Nanobody substitutions against a predicted ester cyclase

The target was a predicted ester cyclase from Bacteroidota.

Target sequence: MTHKTVIASSAKEIVLSCVKAINEQDFKIARTFVDDDMQFIGVMGSRDGAQAYFDDMEKMKLKYDVKKAIAEGDDVCLLYDLQISGKTIFGCGWYHVEDEKITSLKVIFDPRPLL

Starting nanobody sequence: EVQLVESGGGVVQPGGSLRLSCAASGFTIRDSILYWYRQAAGIERELIARISSGGSTIYVDSVKGRFTISRDNSENTMYLQMNSLRAEDTGLYYCAADVLHEGADTPETYWGQGTLVTVSS

Every structure described here, and every gain, loss or lack of change in binding, was computed rather than measured.

1. The first candidate carried I58N in the nanobody's CDR2 (residues are numbered sequentially along each chain). The starting design had no reliable placement on the target, so no partners could be assigned to Ile58. The candidate was predicted to bind more weakly, and the starting design remained the parent sequence. The placement stayed uncertain with Asn58, leaving no contacts to explain the loss.

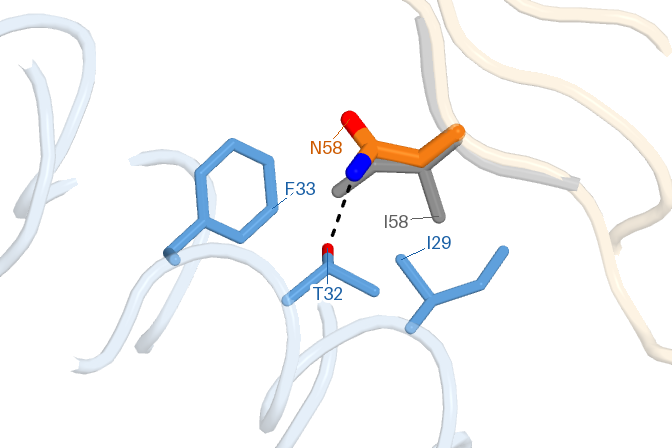
I58N near target Ile29, Thr32 and Phe33, with the old binder overlaid on the new pose and, as in all close-ups, the old side chain gray, the new one orange and target residues blue. The close-ups each come from a single predicted structure, whose polar contacts are dashed; a bond that most other predictions lack is treated as absent in the text.

2. I58Q replaced the same isoleucine, its partners still undefined, with an amide one methylene longer than asparagine. The substitution was predicted to be harmful and was dropped. This candidate could not be placed reliably either, although the two results together hinted that position 58 preferred a hydrocarbon side chain to a polar one.

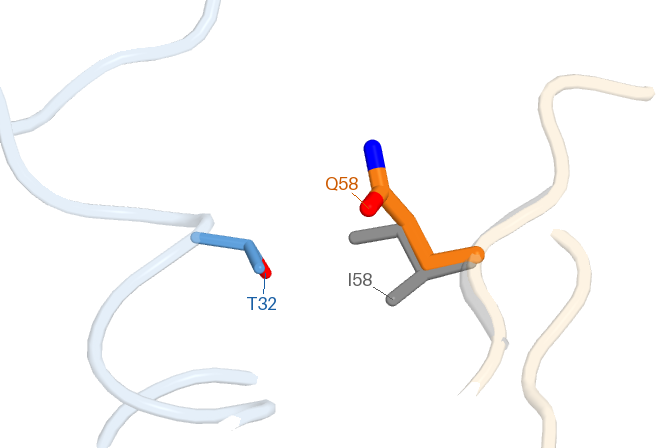
I58Q near target Thr32, with the old binder overlaid on the new pose.

3. D105T exchanged a CDR3 aspartate, which likewise had no assignable contacts, for threonine. The candidate was predicted to bind far more tightly and became the parent sequence. Thr105 hydrogen-bonded to the backbone of Val66, in a target strand, and packed against that residue. Threonine offers a hydroxyl and a methyl group without a charge that is costly to desolvate, which probably suited a site combining available backbone with a hydrophobic side chain.

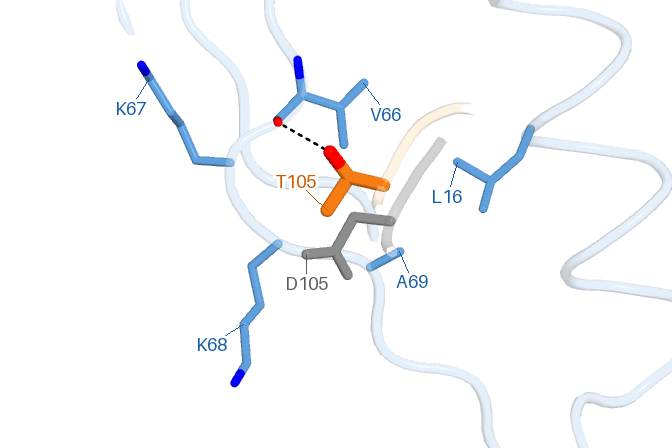
D105T with target Leu16, Val66, Lys67, Lys68 and Ala69.

4. I29V shortened a CDR1 isoleucine that had no consistent contact with the target. The substitution was predicted to be helpful and was carried forward. Val29 made no consistent contact either, but binder Tyr37 now lay against the target's own Ile29. At target Glu100, binder Gly55 gained a backbone hydrogen bond, while Ser52 traded its hydrogen bond for packing. The benefit was presumably indirect, perhaps a small change in how the nanobody was seated.

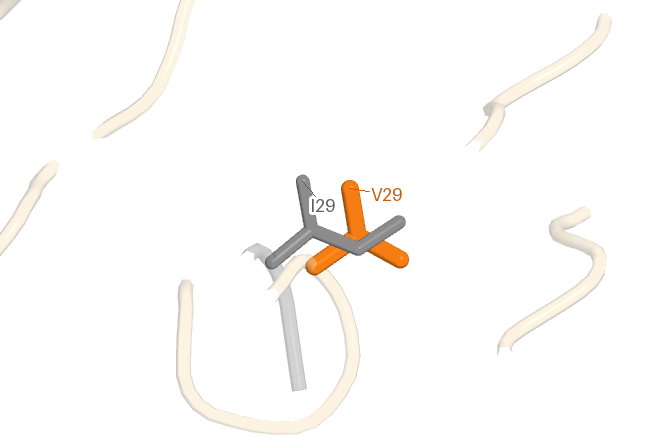
I29V in the binder, with no target residue near enough to be drawn.

5. S53K put lysine in place of a CDR2 serine that hydrogen-bonded to target Ser10. Much weaker binding was predicted, and the parent sequence was retained. Lys53 packed against target Glu13, formed a salt bridge with it and hydrogen-bonded to the backbone of Ala8, while its own backbone bonded to Glu100. Binder Ser52 regained its bond to Glu100, but Gly55 lost its bond and Ser56 its packing there, and binder Ile33 parted from target Ile14. Accommodating the long side chain apparently cost more than the salt bridge returned.

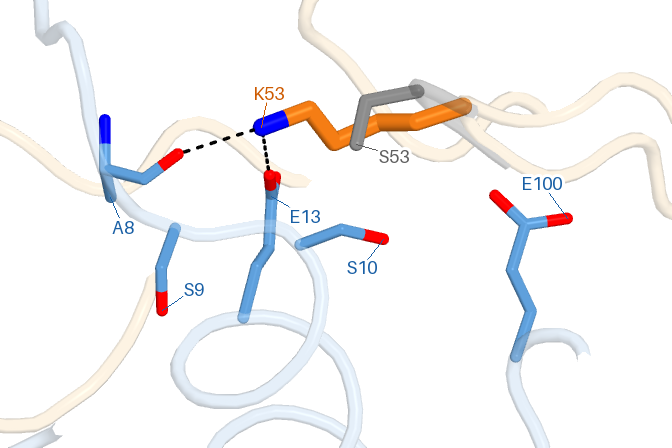
S53K with target Ala8, Ser9, Ser10, Glu13 and Glu100.

6. L100A truncated a CDR3 leucine that rested against Leu16 in a target helix. This candidate was predicted to bind far more weakly and was set aside. Ala100 made a backbone-to-backbone hydrogen bond with target Val6 but no longer packed against Leu16. Among other shifts, binder Thr106 moved its packing from target Lys20 to Val66. The leucine pair probably buried hydrophobic surface that a new polar contact could not replace.

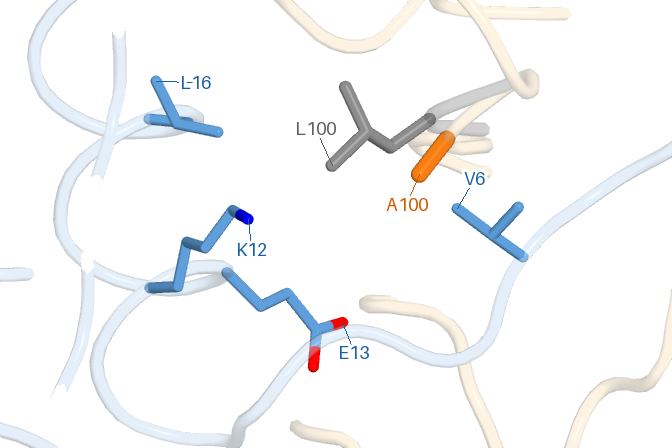
L100A with target Val6, Lys12, Glu13 and Leu16.

7. I58V removed one carbon from Ile58, which in the current parent sequence lay against target Thr32 and Lys101. The substitution was predicted to be harmless but offered no clear gain, so isoleucine stayed. Val58 kept the contact with Thr32 and lost that with Lys101, suggesting that nonpolar packing against Thr32 was the more important of the two.

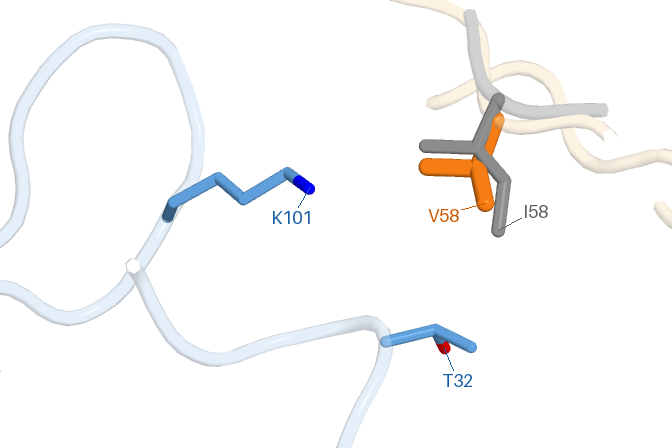
I58V with target Thr32 and Lys101.

8. R50G removed the side chain of a CDR2 arginine that hydrogen-bonded to both the backbone and side chain of target Thr32 and packed against Thr32 and Phe33. It was predicted to be very harmful and was not kept. Gly50 had no persistent partner, and packing against target Ile14, Ile29 and Glu100 was lost elsewhere, although binder Asp98 gained a salt bridge with target Lys20. The arginine seemed both to hold its patch of helix and to steady the surrounding interface.

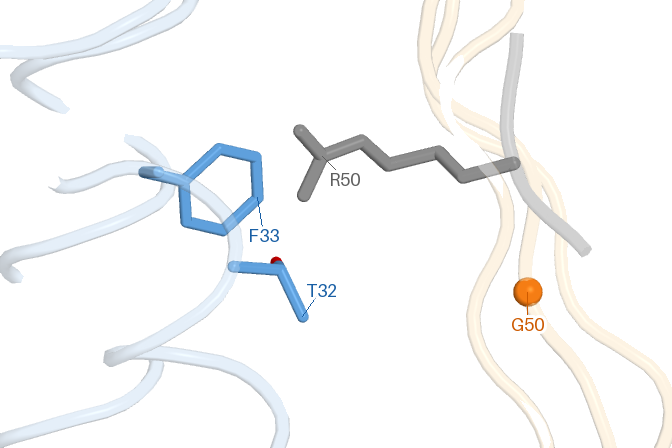
R50G with target Thr32 and Phe33.

9. S53F placed an aromatic ring where Ser53 had hydrogen-bonded to target Ser10. The candidate was predicted to bind more weakly, leaving the parent sequence unchanged. Phe53 lay against target Ser10 and Glu13 and bonded through its backbone to Glu100. As with lysine, binder Gly55 lost its hydrogen bond to Glu100 and Ser56 its packing there. Two chemically different large residues thus had similar effects, implying that bulk, or loss of the serine hydroxyl, disturbed this turn.

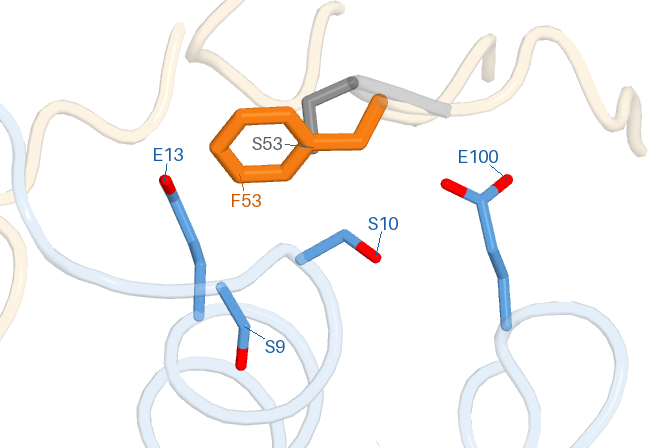
S53F with target Ser9, Ser10, Glu13 and Glu100.

10. R50L substituted leucine for the arginine that hydrogen-bonded to target Thr32 and packed against Thr32 and Phe33. Binding was predicted to be far weaker, and arginine was retained. Leu50 still touched Thr32, but the hydrogen bonds and the Phe33 contact were gone. Taken with the glycine result, this suggested that partial hydrophobic filling was insufficient and that the site needed arginine's reach and hydrogen-bond donors.

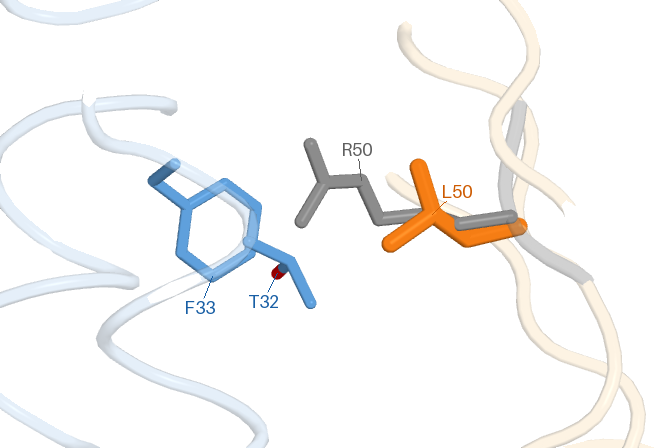
R50L with target Thr32 and Phe33.

11. S52A removed the hydroxyl from a CDR2 serine that packed against target Glu100. The candidate was predicted to bind more tightly and became the new parent sequence. Ala52 made the same contact, so the contacts alone did not explain the gain. One possibility was that the hydroxyl, no longer bonded to Glu100 after I29V, had been paying a desolvation cost that alanine avoided.

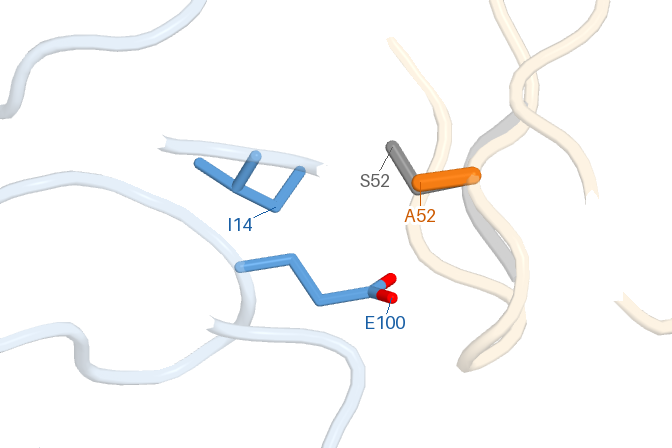
S52A with target Ile14 and Glu100.

12. T109Y introduced tyrosine in place of a CDR3 threonine that hydrogen-bonded to target Lys20. The substitution was predicted to be strongly harmful and was discarded. Tyr109 only grazed the lysine. Both residues carry a hydroxyl, but tyrosine holds it much farther from the backbone, probably beyond the position where Lys20 could use it.

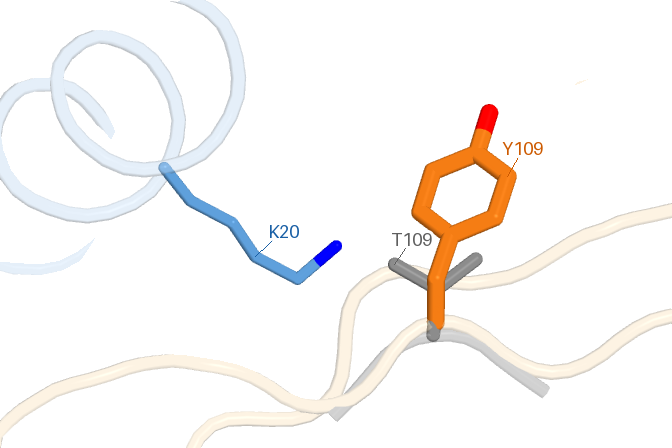
T109Y with target Lys20.

13. D31S removed the charge from a CDR1 aspartate that had only marginal contact with target Glu13. The effect was predicted to be neutral, and the parent sequence stood. Ser31 made equally little contact with Glu13. Removing one of two neighboring acids can relieve repulsion, but this position was apparently too peripheral for that to matter.

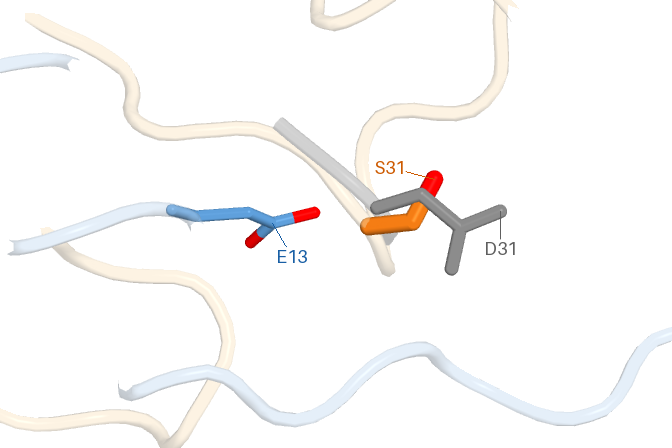
D31S with target Glu13.

14. I58S placed a small polar residue where isoleucine had packed against target Thr32 and Lys101. This candidate was predicted to bind more weakly and was not carried forward. Ser58 had no lasting contact with the target, and binder Arg50 now lay close to the similarly charged target Lys101. Lost packing, perhaps compounded by repulsion, was the likely cause. That reading also fitted the tolerance of valine and the earlier losses with asparagine and glutamine.

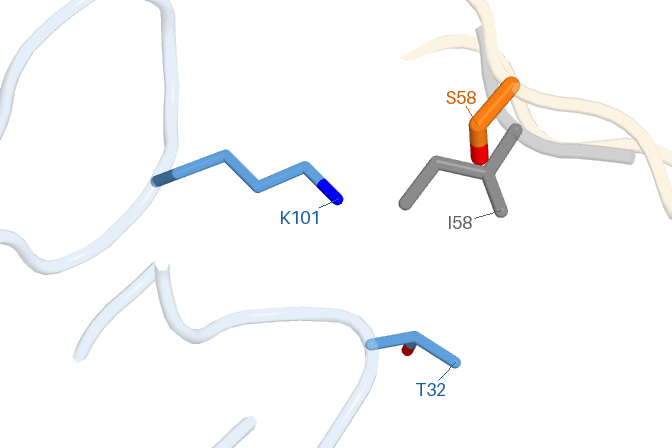
I58S with target Thr32 and Lys101.

15. A52K replaced the alanine that sat against target Glu100 with lysine. The prediction was for much weaker binding, so alanine remained. Lys52 packed against target Ile14, Phe33 and Glu100 and hydrogen-bonded to the Glu100 backbone, but formed no salt bridge. Binder Ile33 lost its packing against Ile14, as did Ser56 against Glu100. The lysine probably crowded its neighbors and brought a charge into a partly hydrophobic space better suited to a methyl group.

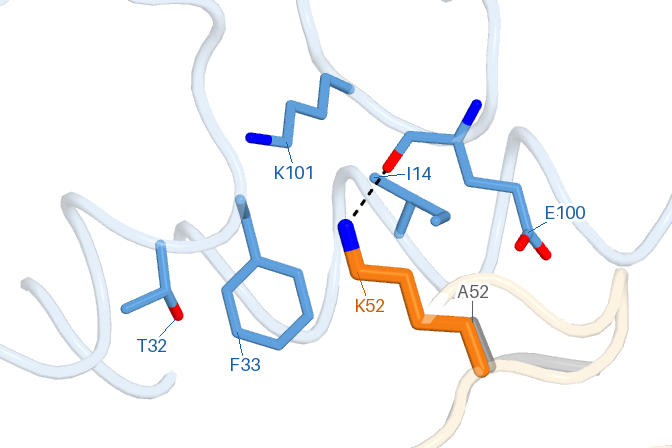
A52K with target Ile14, Thr32, Phe33, Glu100 and Lys101.

16. S56P put proline in place of a CDR2 serine that packed against target Glu100 and hydrogen-bonded to it through both backbone and side chain. The substitution was predicted to be very harmful and was rejected. Pro56 kept only the packing, and binder Arg50 and Ile58 both lost their packing against target Thr32. Proline has neither a backbone NH nor a hydroxyl, which plausibly explained the loss of both bonds and a loosening of the adjacent contacts.

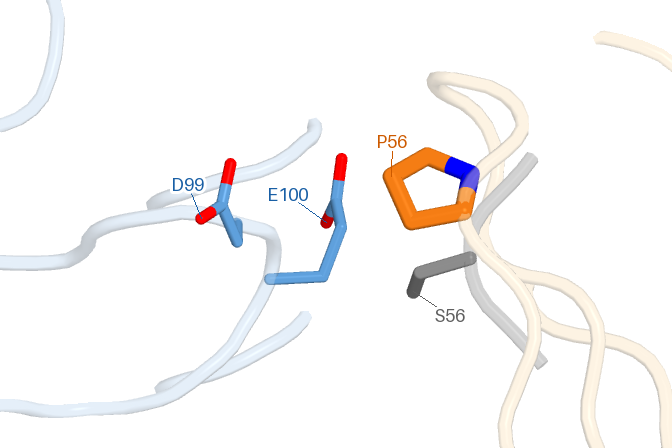
S56P with target Asp99 and Glu100.

The best design overall was candidate 11, carrying I29V/S52A/D105T. It was predicted to bind far more tightly than the starting nanobody, and its interface was modelled with confidence.

Final sequence: EVQLVESGGGVVQPGGSLRLSCAASGFTVRDSILYWYRQAAGIERELIARIASGGSTIYVDSVKGRFTISRDNSENTMYLQMNSLRAEDTGLYYCAADVLHEGATTPETYWGQGTLVTVSS

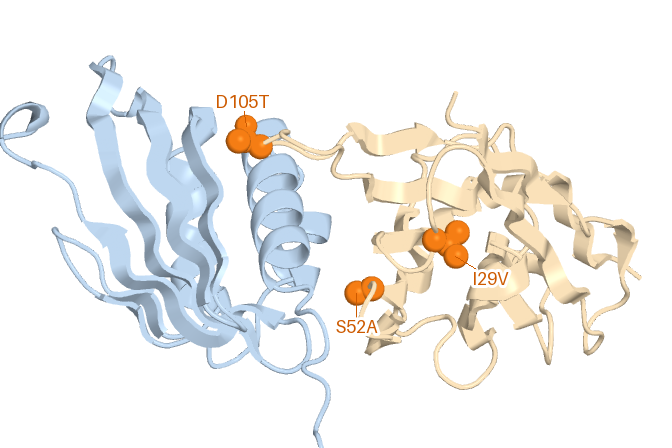
The whole final complex, with the target pale blue, the binder pale orange and the I29V/S52A/D105T side chains as orange spheres.

The predictions favored a compact CDR2 turn around target Glu100, with hydrogen bonds from the backbones of binder Gly54, Gly55 and Ser56 and from the Ser56 hydroxyl. Beside the turn they preferred small residues, alanine at 52 and serine at 53. At target Thr32 and Phe33 they favored the long, hydrogen-bonding Arg50, supported by a branched hydrophobic residue, isoleucine or valine, at 58. Binder Ile33, Tyr37 and Leu47 added packing against the target's helices, although these were never varied.

In CDR3 the predictions favored leucine at 100 against target Leu16, threonine at 105 against Val66 and threonine at 109 for its hydrogen bond to Lys20. In CDR1, valine was preferred at 29, apparently for indirect reasons, while 31 accepted aspartate or serine. The changes to avoid were large side chains at 52, 53 or 109, proline at 56, polar residues at 58, aspartate at 105 and shortening of Arg50 or Leu100. New contacts, even salt bridges, were not predicted to help when they came at the expense of this packing and hydrogen bonding.